The target is a YlxR domain-containing protein from Coriobacteriia.

Target sequence: MAARPQEKPKRQRTCIGCGATSDKTALLRIVRTSDGAAQVDPKGRMAGRGAYVCSQECFEKAARTSKLQRALKMKIDDDQVISIAAQVSSAFADAQA

Starting binder sequence: QQQQNQKKKKKKKLKILKKYKKMSPRMYRIAVRVLAAAEQQGADPDVADDAVAISIRILLKKQ

Predicted complex (target, then binder):
Amino acid sequence: MAARPQEKPKRQRTCIGCGATSDKTALLRIVRTSDGAAQVDPKGRMAGRGAYVCSQECFEKAARTSKLQRALKMKIDDDQVISIAAQVSSAFADAQA
Amino acid sequence: QQQQNQKKKKKKKLKILKKYKKMSPRMYRIAVRVLAAAEQQGADPDVADDAVAISIRILLKKQ
């Protein structure tokens, strides 16, 4: 039953862009806040429905398709894309520093 | 020092805008909006350029 995984599976998340599974600390979380906006959650502490991407390319794939909208259960309009894209680019640039 | 950094950032923003203005009116409009959002967020101009490219690829592919 719960003893099958060697580690608790709750730490593993799937990248919505490519479908790869890894530790959630290796992924960037995008969250729907109570305001109905999507934003990046670099530390993973924000409340709300979340989705994970492993790279800028995976964010792009998810945003170009319905995957991001399905994962967050919200419409992602042009204004949201523009805001999130800036945040995603910053988050991955900071990680590389 | 800060005045020099502001001049550098303004120069890079204008270079990005000039690039997309030559490409298409739609790309230019997206670039303007993304750069405004990036400035609001305090993003570095190099980060802003990446965000523009990604936004264009997303928004032009959404049919």

All structures and outcomes here are computed predictions, and none has been tested in the laboratory.

## Design 1: I58Y, L59S

Two changes in the binder's third helix, I58Y and L59S, give far lower predicted affinity. In the starting design, Ile58 rests against the target's Phe59, Glu60, Ala63, Arg64 and Val81, and binder Leu59 against target Asp78, Val81 and Ile82. The variant cannot be placed reliably. A bulkier ring or a small polar serine could each spoil this largely nonpolar fit.

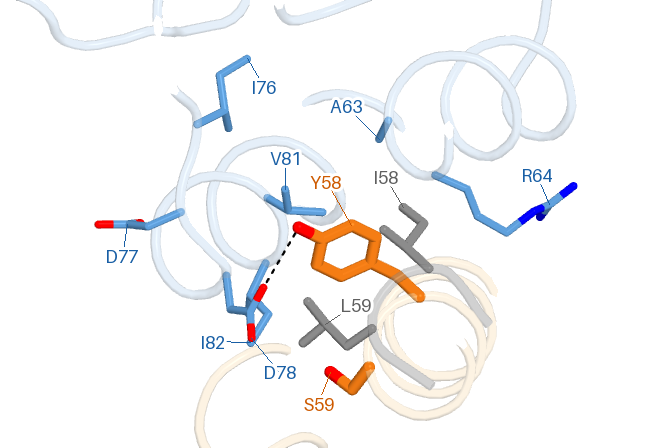
I58Y and L59S near target Ala63, Arg64, Val81 and Ile82, with old side chains gray, new ones orange and target residues blue. Only one of the repeated predictions is pictured each time, with dashes for its possible hydrogen bonds; the text counts only contacts that most of the models share.

## Design 2: Q41P, S55W, I58Q, K61Y

Together, Q41P, S55W, I58Q and K61Y are predicted to diminish binding greatly. No dependable arrangement emerges, and several causes are plausible. Proline removes binder Gln41's hydrogen bond to the target's Ser83 backbone and may distort helix 2. Tryptophan may crowd target Val81, Ile82 and Ala85, which serine only grazes, and glutamine makes binder position 58 polar.

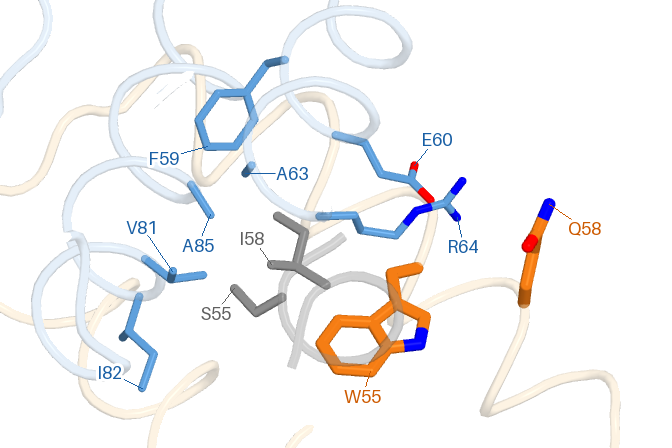
I58Q and S55W, laid onto the earlier pose, near target Phe59, Val81, Ile82 and Ala85.

## Design 3: I58R

With I58R alone, predicted affinity is far lower. Once more the binder finds no convincing placement. A long, charged side chain probably cannot replace isoleucine against the target's nonpolar Phe59, Ala63 and Val81.

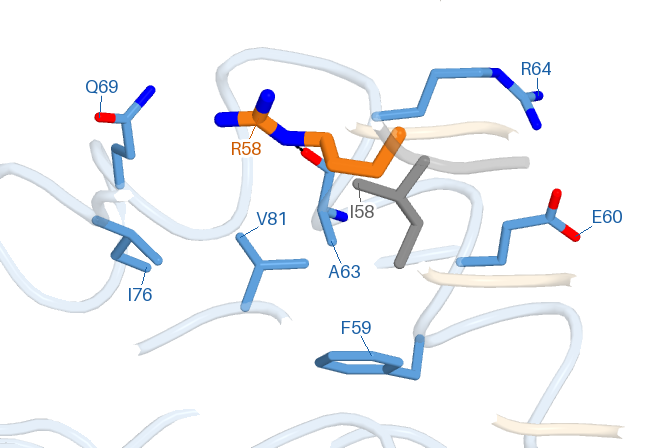
I58R among target Phe59, Ala63 and Val81.

## Design 4: A38K, R57K, I58R, L59F

The changes A38K, R57K, I58R and L59F lower predicted affinity. The binder sits differently, and none of the four new residues keeps a stable hold on the target. Binder Arg57's salt bridge to target Glu60 is gone, although I58R alone could well account for a loss.

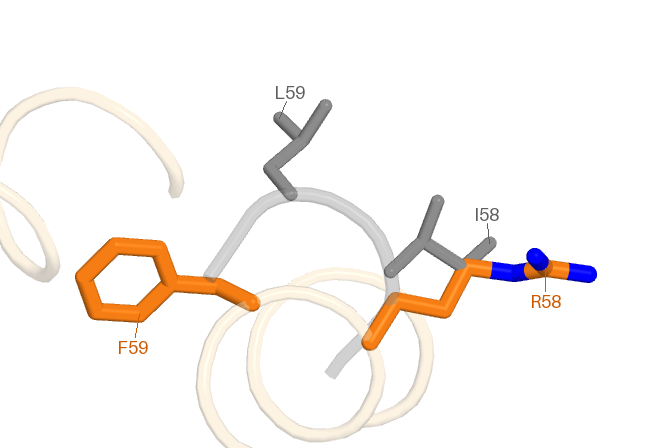
I58R and L59F, with the old binder laid onto the new pose and no target residue close enough to draw.

## Design 5: R57Q

R57Q leaves predicted affinity about the same. Glutamine gives up the salt bridge but still leans on target Glu60, while binder Ile58 loses touch with target Arg64. This charge pair seems to contribute little. The starting design remains the incumbent.

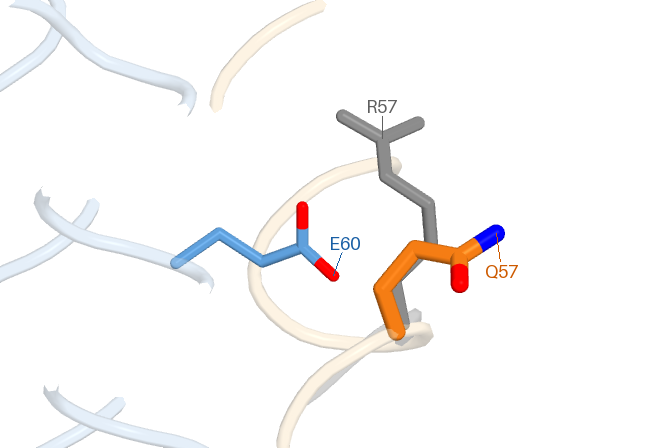
R57Q beside target Glu60.

## Design 6: Q41M, K61A

Q41M and K61A are predicted to boost binding, and this design becomes the incumbent. On helix 2, methionine trades glutamine's hydrogen bond for packing against target Ala86 and Gln87. On helix 3, alanine keeps contact with target Arg64 without holding a positive charge beside it. Better packing, less repulsion or both may be responsible.

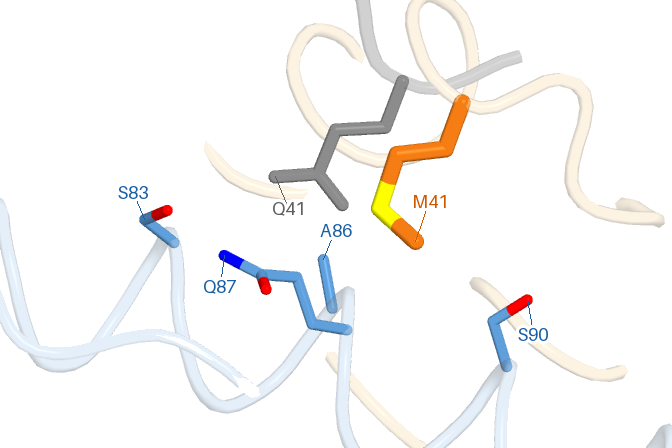
Q41M near target Ser83, Ala86 and Gln87.

## Design 7: D44P, I54L, R57A, I58L

After D44P, I54L, R57A and I58L, predicted affinity is much lower. Binder Leu54 keeps isoleucine's contacts with target Gln56, Phe59 and Glu60, adding Ala85 and Val88. However, binder Ala57 scarcely reaches target Glu60, and binder Leu58 and Leu59 lose target Arg64 and Ile82, respectively. Helix 3 may seat less well despite new polar contacts elsewhere, and proline may strain the preceding loop.

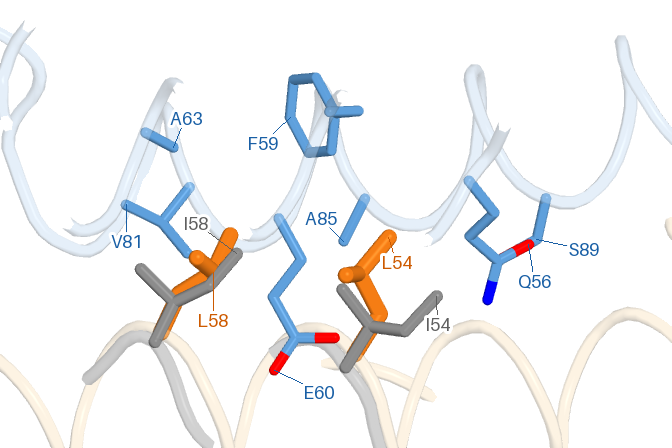
I58L and I54L near target Gln56, Phe59, Glu60 and Val81.

## Design 8: K62R

K62R makes no appreciable difference to predicted affinity and is not kept. Near the binder's C-terminus, arginine preserves lysine's hydrogen bond to the target's Ile76 backbone and adds one to Gln69. The extra bond may merely replace one with water.

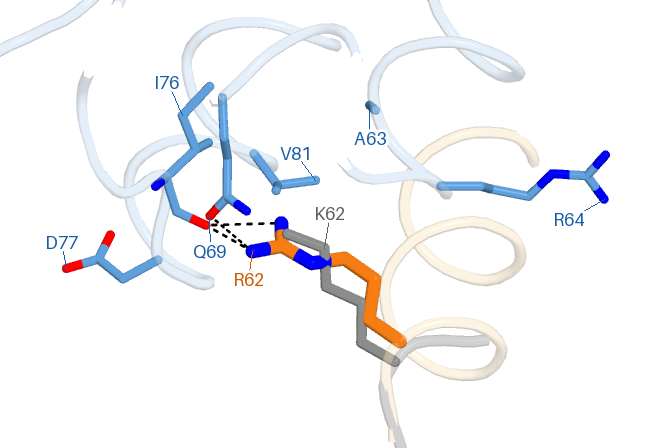
K62R near target Gln69 and Ile76.

## Design 9: D50E

With D50E, predicted affinity is essentially unchanged, and the incumbent stays. Either acid on helix 3 only brushes target Gln56 and Ser89, so the added length finds nothing new.

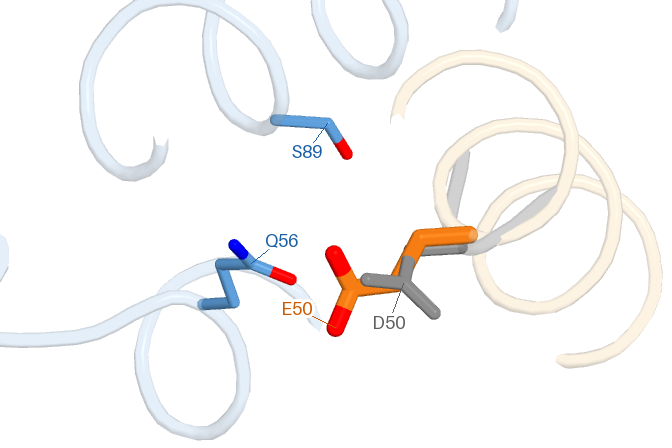
D50E beside target Gln56 and Ser89.

## Design 10: R33Y

R33Y, on helix 2, is predicted to diminish binding. Tyrosine still lies against target Ile82 but cannot form arginine's salt bridge with target Asp79. This charge pair appears to matter more than the one at binder position 57.

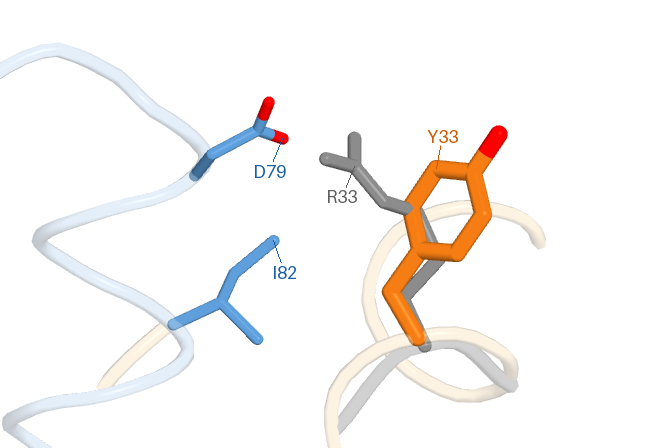
R33Y beside target Asp79 and Ile82.

## Design 11: K8E

Reversing a charge with K8E leaves predicted affinity about level, and the change is dropped. Neither side chain at this helix 1 position makes lasting contact with the target.

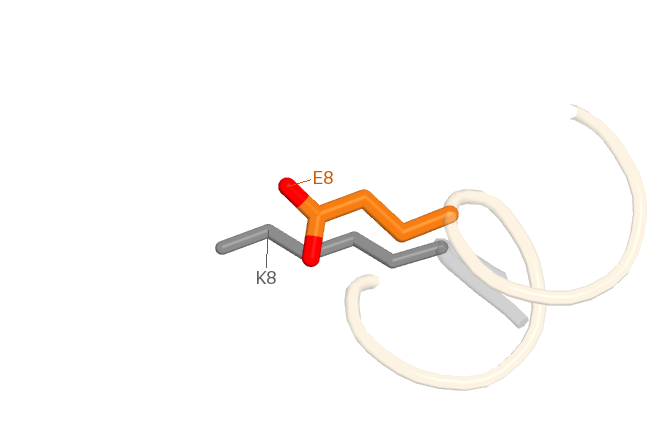
K8E, with no target residue near enough to show.

## Design 12: R26N, A38Y, M41L, R57F

Combining R26N, A38Y, M41L and R57F sharply lowers predicted affinity. Binder Tyr38 gains packing and backbone hydrogen bonds at target Ile82 and Ala86, but binder Arg33 no longer rests on that isoleucine. The binder's Leu41 and Phe57 only skim the target, and Asn26 loses a faint contact with target Asp78. The new contacts plausibly fail to repay those lost.

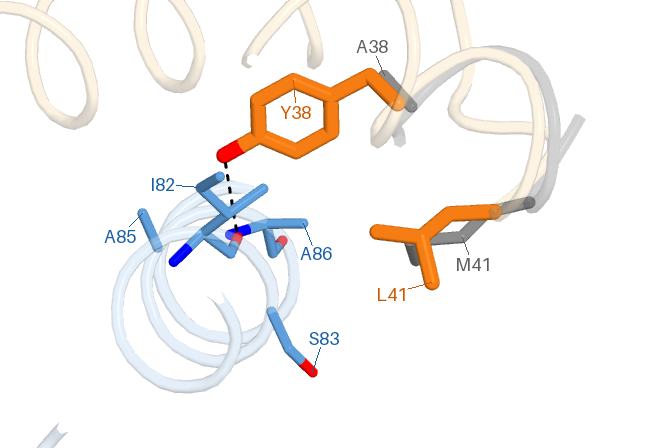
A38Y and M41L near target Ile82, Ser83 and Ala86, with the old binder laid onto the new pose.

## Design 13: A43I

A43I gives higher predicted affinity and joins the incumbent. In the loop between helices 2 and 3, alanine has no consistent partner, whereas isoleucine reaches target Ala86 and Ser90. Binder Met41 shifts from target Ala86 to Ser83. The larger nonpolar side chain probably helps by extending the packed surface.

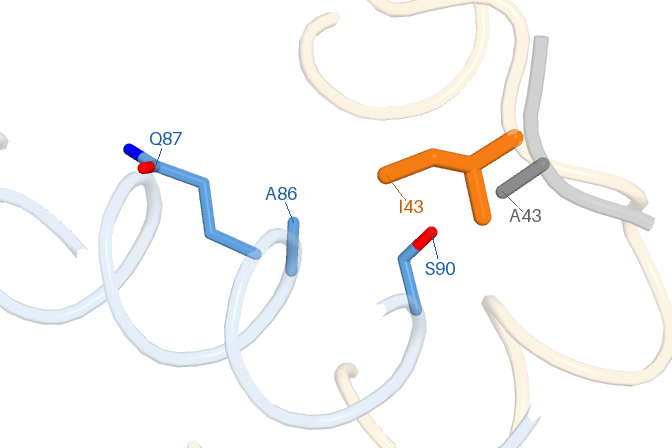
A43I near target Ala86, Gln87 and Ser90.

## Design 14: K13M, M41Q, I54L, K62R

K13M, M41Q, I54L and K62R are together predicted to diminish binding. Binder Gln41 hydrogen-bonds to target Ser83 in place of methionine's packing there, and binder Leu54 again reaches target Ala85. Since binder Met13 does not engage the target and K62R alone is neutral, M41Q and I54L are the likelier causes.

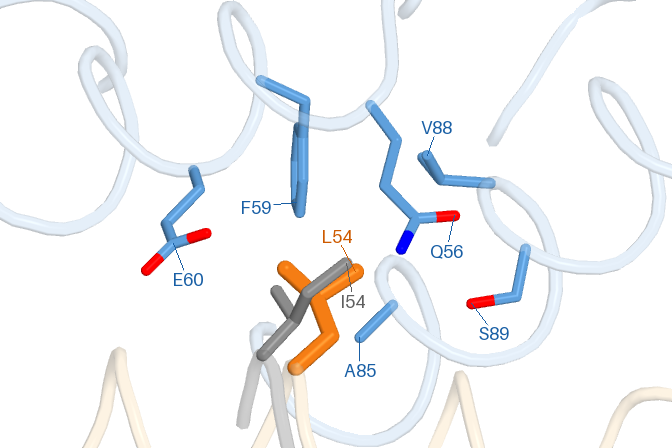
I54L among target Gln56, Phe59, Glu60 and Ala85.

## Design 15: R57Y, I58L

For R57Y with I58L, predicted affinity is lower. Tyrosine exchanges the salt bridge to target Glu60 for packing and a hydrogen bond at target Arg64, which binder Ala61 no longer touches. Binder Leu58 loses target Glu60. Isoleucine's shape may matter here, but the two changes cannot be separated.

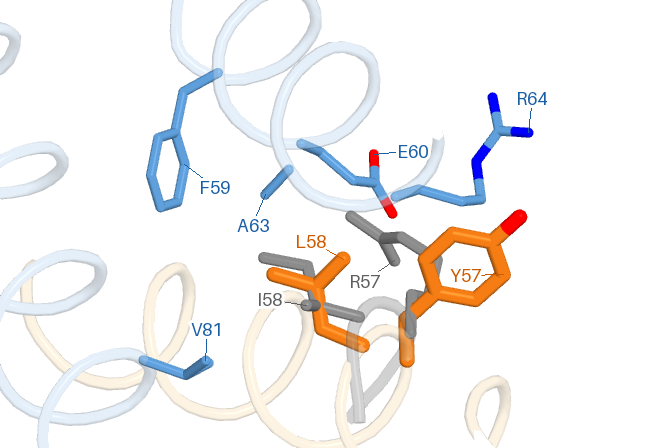
I58L and R57Y near target Phe59, Glu60 and Arg64.

## Design 16: K8E, V32A, I54L, I56V

The set K8E, V32A, I54L and I56V lowers predicted affinity. Of these binder residues, only Leu54 meets the target consistently, again adding target Ala85, so the contacts do not explain the loss. Leucine's recurring poor showing suggests a shape mismatch, though trimming Val32 and Ile56 could also loosen the binder's own fold.

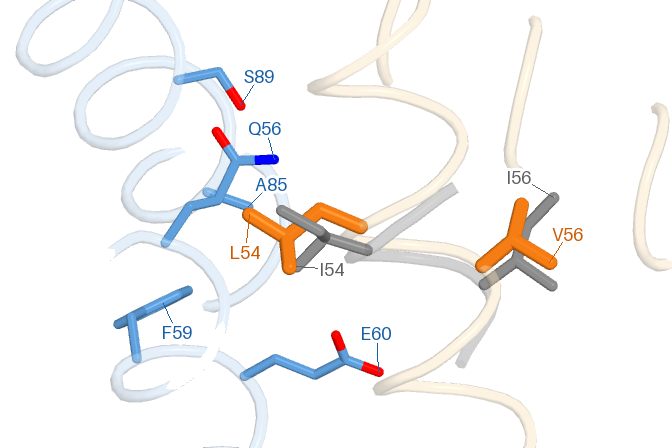
I54L and I56V, with target Gln56, Phe59, Glu60 and Ala85.

## Design 17: V34E, D49E, D50E, K62R

V34E, D49E, D50E and K62R are predicted to boost binding, and all four are carried forward. On helix 2, binder Glu34 keeps valine's packing against target Ile82 and adds a hydrogen bond to the target's Ala86 backbone. Binder Arg62 bonds to the backbone of target Ala63 as well as Ile76. The other glutamates make little or no contact, while binder Val47 and Ala51 lose target Ser90 and Ala86, respectively. D50E and K62R are each neutral alone in an earlier incumbent, so V34E is a candidate, but the gain may need the combination.

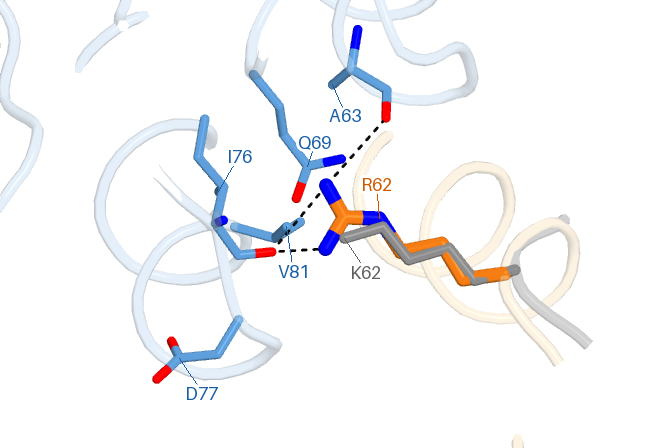
K62R near target Ala63, Gln69 and Ile76.

## Design 18: K22R, Y28G

With K22R and Y28G, predicted affinity holds about steady, and the incumbent stands. These positions, on binder helices 1 and 2, form no persistent target contact before or after.

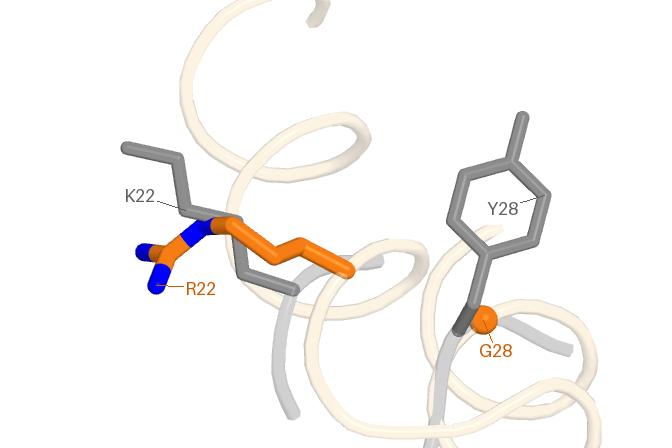
K22R and Y28G, with no target residue within drawing range.

## What this target wants

Design 17 is the best overall, with far higher predicted affinity than the start. It carries V34E, Q41M, A43I, D49E, D50E, K61A and K62R.

Final binder sequence: QQQQNQKKKKKKKLKILKKYKKMSPRMYRIAVRELAAAEQMGIDPDVAEEAVAISIRILLARQ

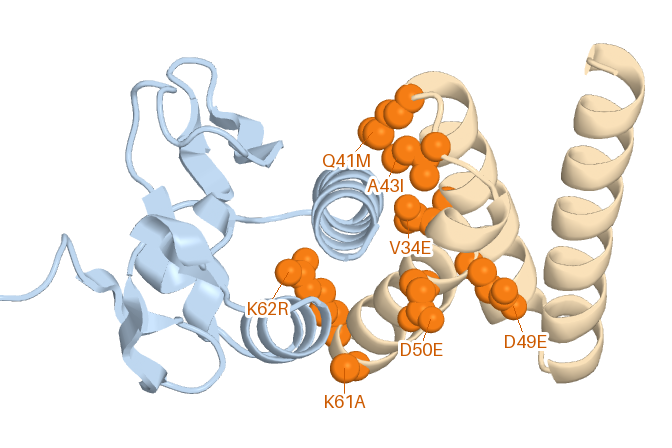
The final complex, with the target pale blue, the binder pale orange and side chains that differ from the start as orange spheres.

The predictions favor a nonpolar face on binder helix 3, made of Ile54, Ile58 and Leu59, against the target's Phe59, Ala63, Val81 and Ile82. They favor extending that packing with binder Ile43 at target Ala86 and Ser90, and keeping the binder's positive Arg33 opposite target Asp79.

Other preferences rest on grouped changes: a flexible, nonpolar Met41 with a small, neutral Ala61 on the binder, and its Glu34 and Arg62 hydrogen-bonding to the target's backbone. Binder position 57 tolerates glutamine, and the changes at 8, 22, 28 and 50 appear to matter little.

The clearest changes to avoid in the binder are arginine at 58 and tyrosine at 33. Every design that replaces Ile54, Ile58 or Leu59 has lower predicted affinity, even when leucine stands in for isoleucine, although only I58R is tested alone.